User: Which surface does this nanobody cover on its target, a transcriptional regulatory protein from Ahrensiaceae?

Target: MSKVAERKARLHEQLIEAAETRIEAHSVGRLHARDLAADVGCSIGTIYNLFDDLDALILHVSFRTLKRIDTVMAESIADTGETEPLAHMVTLGRTYCDFAVTNRNLWGALFEHALPADYPLPGWVLEGQLSLFRHIEKPLTHYMKGSDPMLVGRTARSLFSMVHGMVSLSLERRVSGVNLDMLNEQTEFMIRTFVKGLEAS

Starting nanobody: DVQLVESGGGLVQPGGSLRLSCAASESISDSLYLAWYRQGPGEQRELVAVILSDGIPLYADSVKGRFTISRDNAKNMVYLLMSNLRPEDTAVYYCNRDFEDPWGQGTQVTVSS

Here is the predicted structure of the unmutated complex.
Amino acid sequence: MSKVAERKARLHEQLIEAAETRIEAHSVGRLHARDLAADVGCSIGTIYNLFDDLDALILHVSFRTLKRIDTVMAESIADTGETEPLAHMVTLGRTYCDFAVTNRNLWGALFEHALPADYPLPGWVLEGQLSLFRHIEKPLTHYMKGSDPMLVGRTARSLFSMVHGMVSLSLERRVSGVNLDMLNEQTEFMIRTFVKGLEAS
Amino acid sequence: DVQLVESGGGLVQPGGSLRLSCAASESISDSLYLAWYRQGPGEQRELVAVILSDGIPLYADSVKGRFTISRDNAKNMVYLLMSNLRPEDTAVYYCNRDFEDPWGQGTQVTVSS
């Protein structure tokens, strides 16, 4: 690797780290190129030589957040030794809620930051998004043995959407959400009730 | 373990087309995801296309509009039609089922003038 390519790679990583730190502290809505340039000691022009726009940089931070979610999901199951499918699904739901509450600004940058409708998405973003559903699909297939894979996939996405909606509305402190103190309990109740419905079918 | 065998790679000029095939040793009709990845020299393997359980294809932006993923459940085949190929598309291409091990040996695509 050339010295120019090495310096470019280091600066690329430094900018992602600086952006992550600022988003974590102040939310994505307060991210400005001038602040990042000052943090890293480069020009605004240098930032745009490395990233097409701030949304590209935010996507890199959001990918790191996706990887963190993936990791905590995997660790939560490994740490508990939980093999019972319902308890597995409840653990995933509670882990998601805890992550969102603890990492609100990074979570918000990932799920609530609006991109233009035709914004180009790299394959690593696409893969990261799809990998989250694999966590739900694994225990869900126990309850949907013999079902059309299309239905299993849609059900996993529906469950995520239901938990996500409760988390999002609750973090916004909307009347339609639940009190944050009750979020984990209500998430568990919802998941258990849903699974009982699958078993009765 | 499902065995996946990729074929159809080769040397092609910029602007050319290739059709990659992936033969699975077991039925793919129950697969939640069927995907194509690629790995360039010294690079990480990256997702380029996936067909979801509901039949919706998704593409990385770098190949959108140029590549088409499809599946033939009756033949246990997954395809990647690549058109308007560019030098940056040069890579070993792999198909994958459900984002899990194992991986096949891949098929080399080389785009050069």

Model: It covers a mostly helical patch where target L126, L130 and P149 lie among charged E127, R134 and E137. Numbering is sequential along each chain, without an antibody scheme. All structures and binding effects here are computed rather than measured.

User: Binder S31, in CDR1, grazes target P149. Predict how S to W at position 31 affects complex formation.

Model: Complex formation is predicted to be strongly disfavoured. No reliable pose emerges, leaving the cause unclear. The start remains the parent sequence, which changes only when a design improves on it.

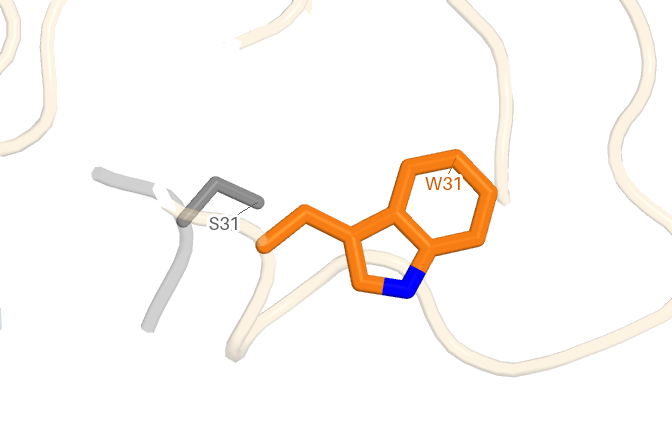
S to W at position 31, with the old side chain gray and the new orange; target residues, where drawn, are blue. The close-ups each come from a single predicted structure, whose polar contacts are dashed; some don't hold up in repeat predictions, and the text doesn't count them.

User: Binder L52, in CDR2, brushes target L130 and R157. How does L to F at position 52 alter the interaction?

Model: The predicted interaction is greatly diminished. The complex cannot be placed confidently; perhaps the ring is too bulky here.

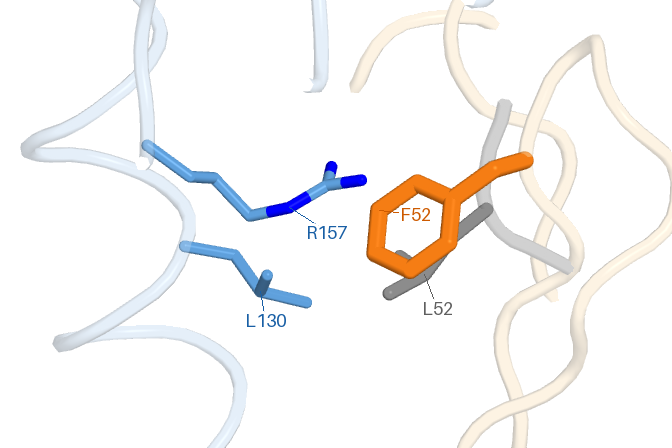
L to F at position 52, with target L130 and R157.

User: Binder D54, in CDR2, rests against target M150. Will D to L at position 54 bind worse?

Model: Yes, far worse in the prediction. Leucine could suit a methionine neighbour, but there is no dependable pose to explain the loss.

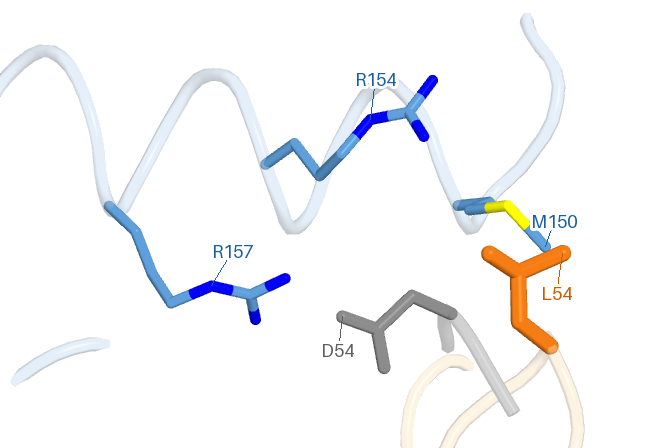
D to L at position 54, overlaid on the parent pose, with target M150, R154 and R157.

User: Binder D98, in CDR3, lightly contacts target R134. Predict the outcome of D to K at position 98.

Model: Complex formation is predicted to be strongly disfavoured. The geometry is uncertain, though lysine may repel the arginine.

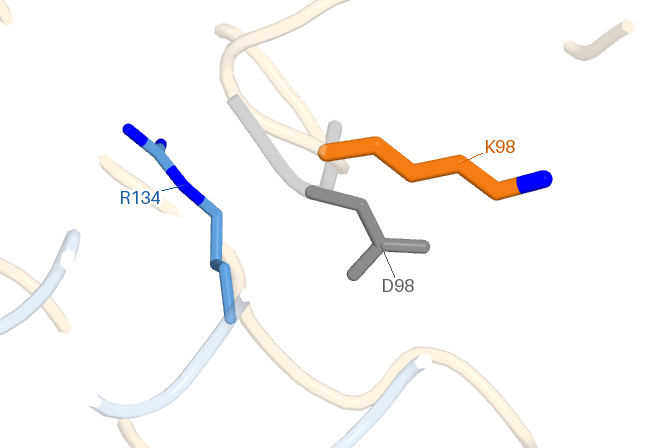
D to K at position 98, with target R134.

User: Binder S53, in CDR2, lies against target P149 and hydrogen-bonds to its backbone. State the effect of S to T at position 53.

Model: The modelled interaction is greatly diminished, with no trustworthy pose. Branching so near the backbone might disturb that hydrogen bond.

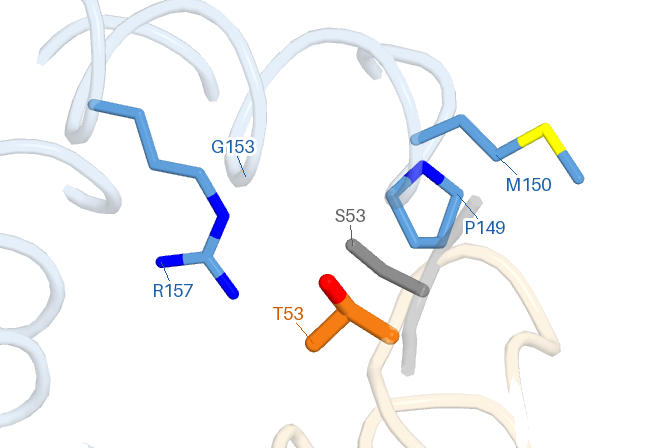
S to T at position 53, with target P149, M150, G153 and R157.

User: Binder L32, in CDR1, meets target E137, P149 and V152; D54 meets target M150; Y59, in CDR2, skims target L126. Will L to Y at position 32, D to F at 54 and Y to R at 59 bind worse?

Model: Yes, predicted binding is far worse. The pose is unresolved, and no single mutation can be blamed.

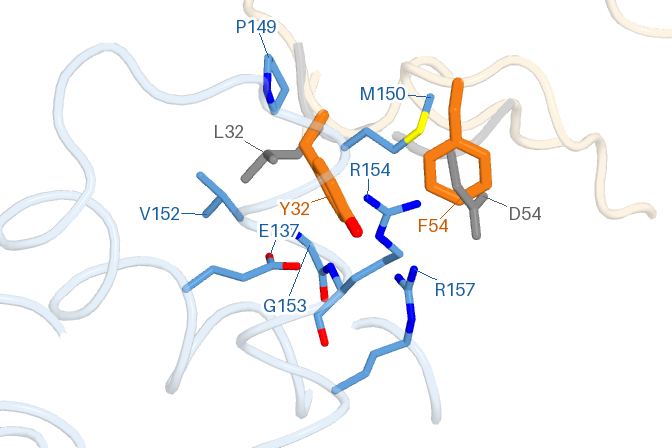
L to Y at position 32 and D to F at 54, overlaid on the parent pose, with target E137, P149 and M150.

User: Binder S53, D54 and D98 border target P149, M150 and R134, respectively. Predict the outcome of S to M at position 53, D to K at 54 and D to W at 98.

Model: Complex formation is predicted to be strongly disfavoured, without a settled pose. Losing two acids near target arginines may contribute.

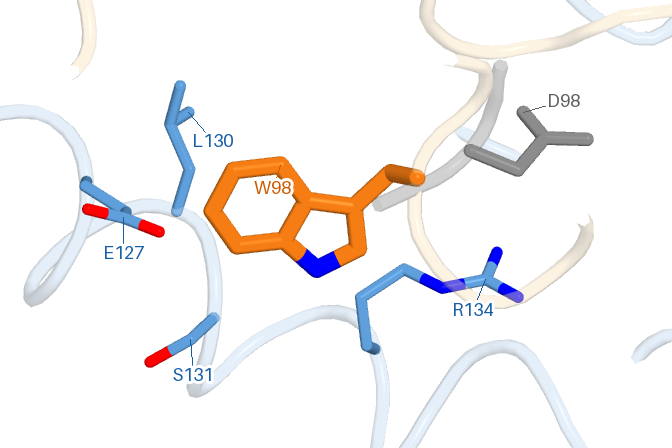
D to W at position 98, overlaid on the parent pose, with target E127, L130, S131 and R134.

User: Binder L32 and S53 both touch target P149, while L34, in CDR1, has no stable contact. How do L to F at position 32, L to P at 34 and S to Y at 53 alter the interaction?

Model: The predicted interaction is greatly enhanced, and this becomes the parent sequence. Binder F32 keeps leucine's partners and adds target R134. Binder Y53 trades target P149 for M150, G153, R154 and R157, while binder P34 makes no lasting contact. Binder Y33 gains a hydrogen bond to target R157, and binder F99 reaches target E127 and S131. The new rings plausibly cover more surface, including the arginine side chains, but the three mutations cannot be credited separately.

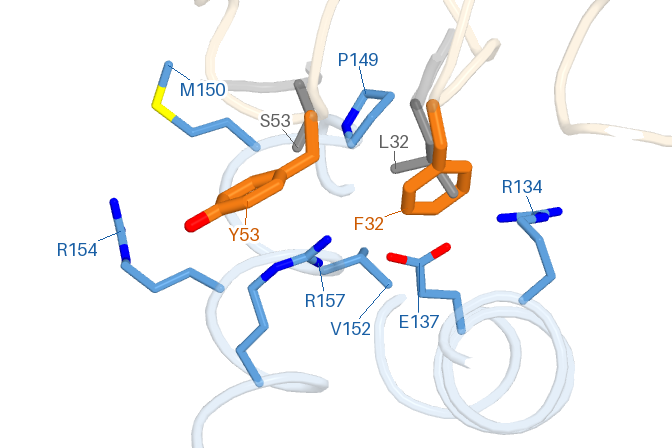
L to F at position 32 and S to Y at 53, with target R134, E137, M150, R154 and R157.

User: Binder I28, in CDR1, lacks steady contacts, unlike those two rings. Will I to V at position 28, F to L at 32 and Y to F at 53 bind worse?

Model: Yes, far worse, as modelled. Binder V28 still lacks contacts and F53 keeps tyrosine's partners, but L32 loses its hold. That suggests position 32 matters, without isolating it.

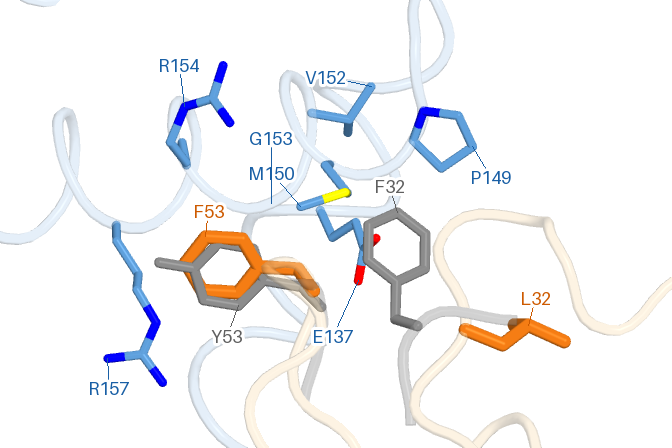
Y to F at position 53 and F to L at 32, with target E137, P149, M150 and R157.

User: Binder F32 nestles against target R134, E137, P149 and V152. Predict the outcome of F to R at position 32.

Model: Complex formation is predicted to be strongly disfavoured. No pose is convincing; a flexible, charged chain probably suits this partly nonpolar spot poorly.

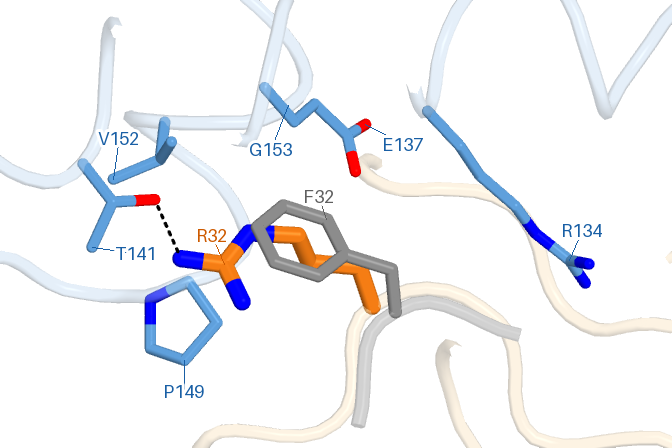
F to R at position 32, with target R134, E137, P149 and V152.

User: Binder S31 still grazes target P149. How does S to W at position 31 alter the interaction in this parent sequence?

Model: The predicted interaction is enhanced, and the mutation is kept. Tryptophan also just grazes target P149, so contacts do not explain the gain. Its earlier loss suggests that its effect depends on the surrounding sequence.

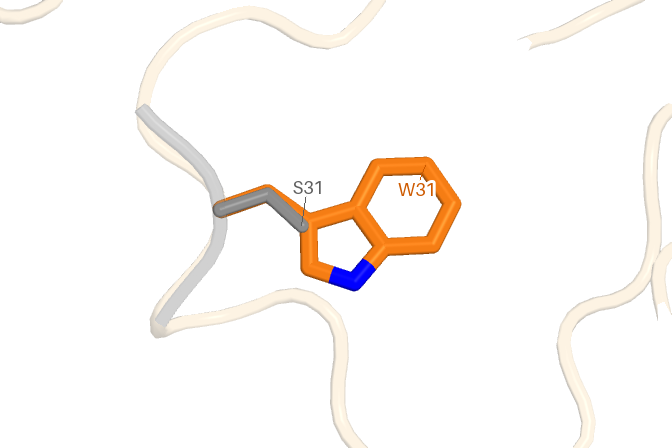
S to W at position 31 of the binder.

User: Binder S29, in CDR1, brushes target P149, F32 sits against it, and E100, in CDR3, forms salt bridges with target R134 and K138. Will S to A at position 29, F to S at 32 and E to D at 100 bind worse?

Model: Yes, it is expected to bind far worse, with no reliable pose. Removing the ring or shortening the acid could be responsible.

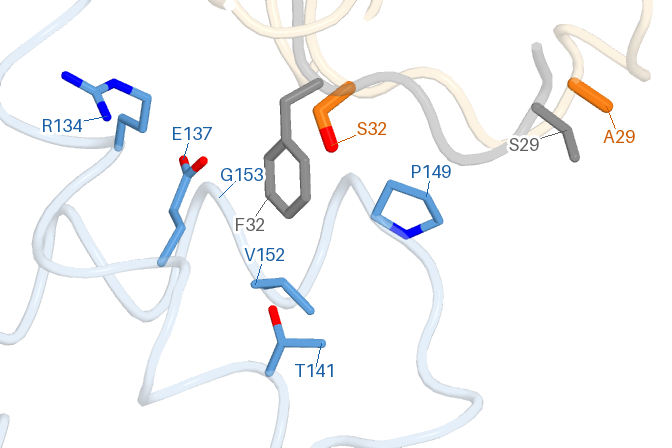
F to S at position 32 and S to A at 29, with target R134, E137, P149 and V152.

User: Binder Y33, in CDR1, lies against target R134 and E137 and hydrogen-bonds to E137 and R157. Predict the outcome of Y to R at position 33.

Model: Complex formation is predicted to be strongly disfavoured. Binder R33 forms a salt bridge with target E137 but sits near positive R134. Binder D98 gains a backbone hydrogen bond to target R134, while binder F32 loses that arginine and E100 loses target K138. Repulsion and lost packing probably outweigh the gains.

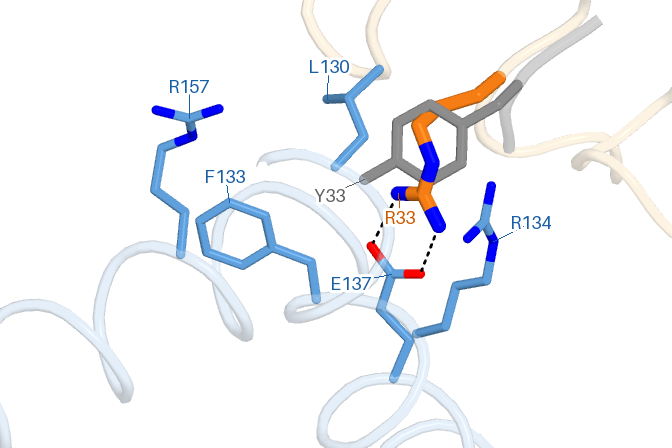
Y to R at position 33, with target R134, E137 and R157.

User: Binder F32 and Y53 cover the patch around target V152 and G153, and L58, in CDR2, skims target L126. State the effect of F to V at position 32, Y to W at 53 and L to M at 58.

Model: The computed interaction is greatly diminished, and the pose is uncertain. Valine may be too small or tryptophan too large.

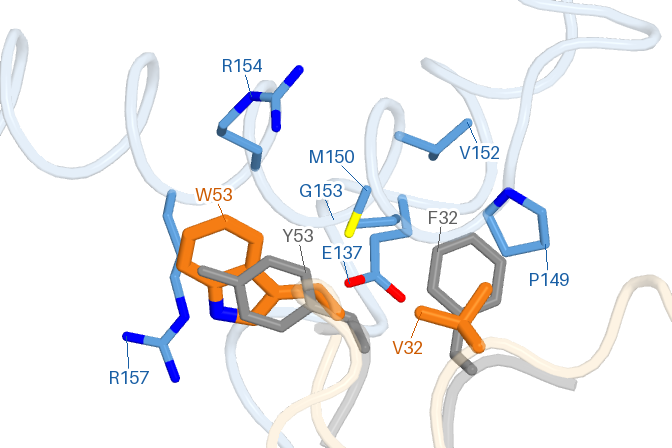
Y to W at position 53 and F to V at 32, with target P149, M150, V152 and R157.

User: Binder L52 now leans on target L130. Will L to S at position 52 bind worse?

Model: No, it is predicted to bind better, and the mutation is kept. Binder S52 only brushes target L130 and R157, while binder Y33 and V50 settle against that leucine. A smaller residue may let its neighbours close in, consistent with phenylalanine's earlier loss.

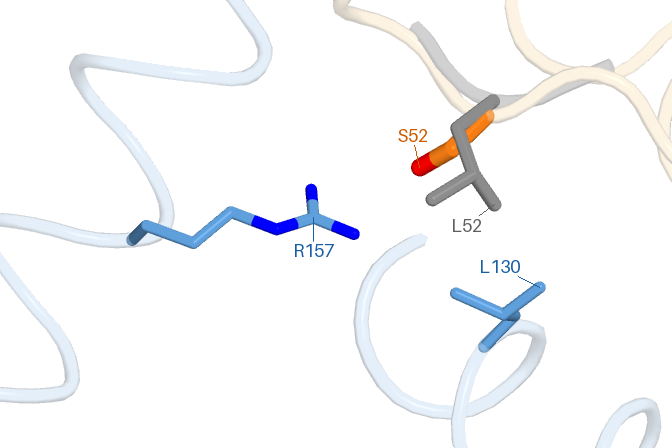
L to S at position 52, with target L130 and R157.

User: Which design is best overall?

Model: The one carrying W31, F32, P34, S52 and Y53, which has a confident pose and is predicted to bind far better than the start: DVQLVESGGGLVQPGGSLRLSCAASESISDWFYPAWYRQGPGEQRELVAVISYDGIPLYADSVKGRFTISRDNAKNMVYLLMSNLRPEDTAVYYCNRDFEDPWGQGTQVTVSS

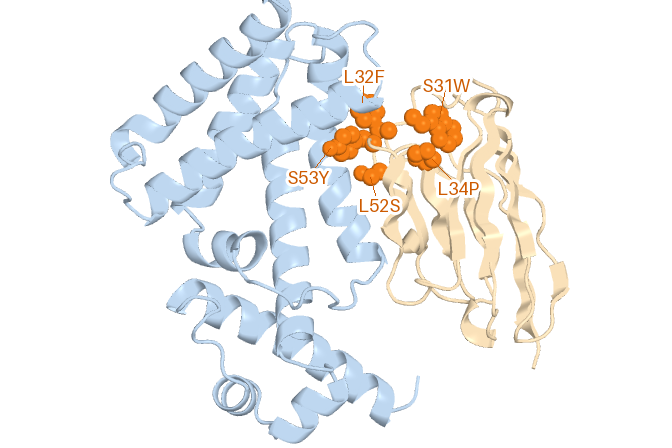
The final complex, with the target pale blue, the binder pale orange and mutated side chains as orange spheres.

User: What does this target want from a binder?

Model: The predictions favour aromatic binder residues: F32 against target R134, E137, P149 and V152; Y33 hydrogen-bonding to target E137 and R157; and Y53 across target M150, G153, R154 and R157. They also favour a small residue at binder position 52, acids at 98 and 100 facing target R134 and K138, and W31 once F32, P34 and Y53 are present.

Binder Y37, L47, V50, D61 and F99 cover the target from P120 to S131, though alternatives there are untested. The predictions argue against positive charge at binder positions 32, 33 and 98, phenylalanine at 52, threonine at 53, leucine at 54 and, less certainly, shrinking F32.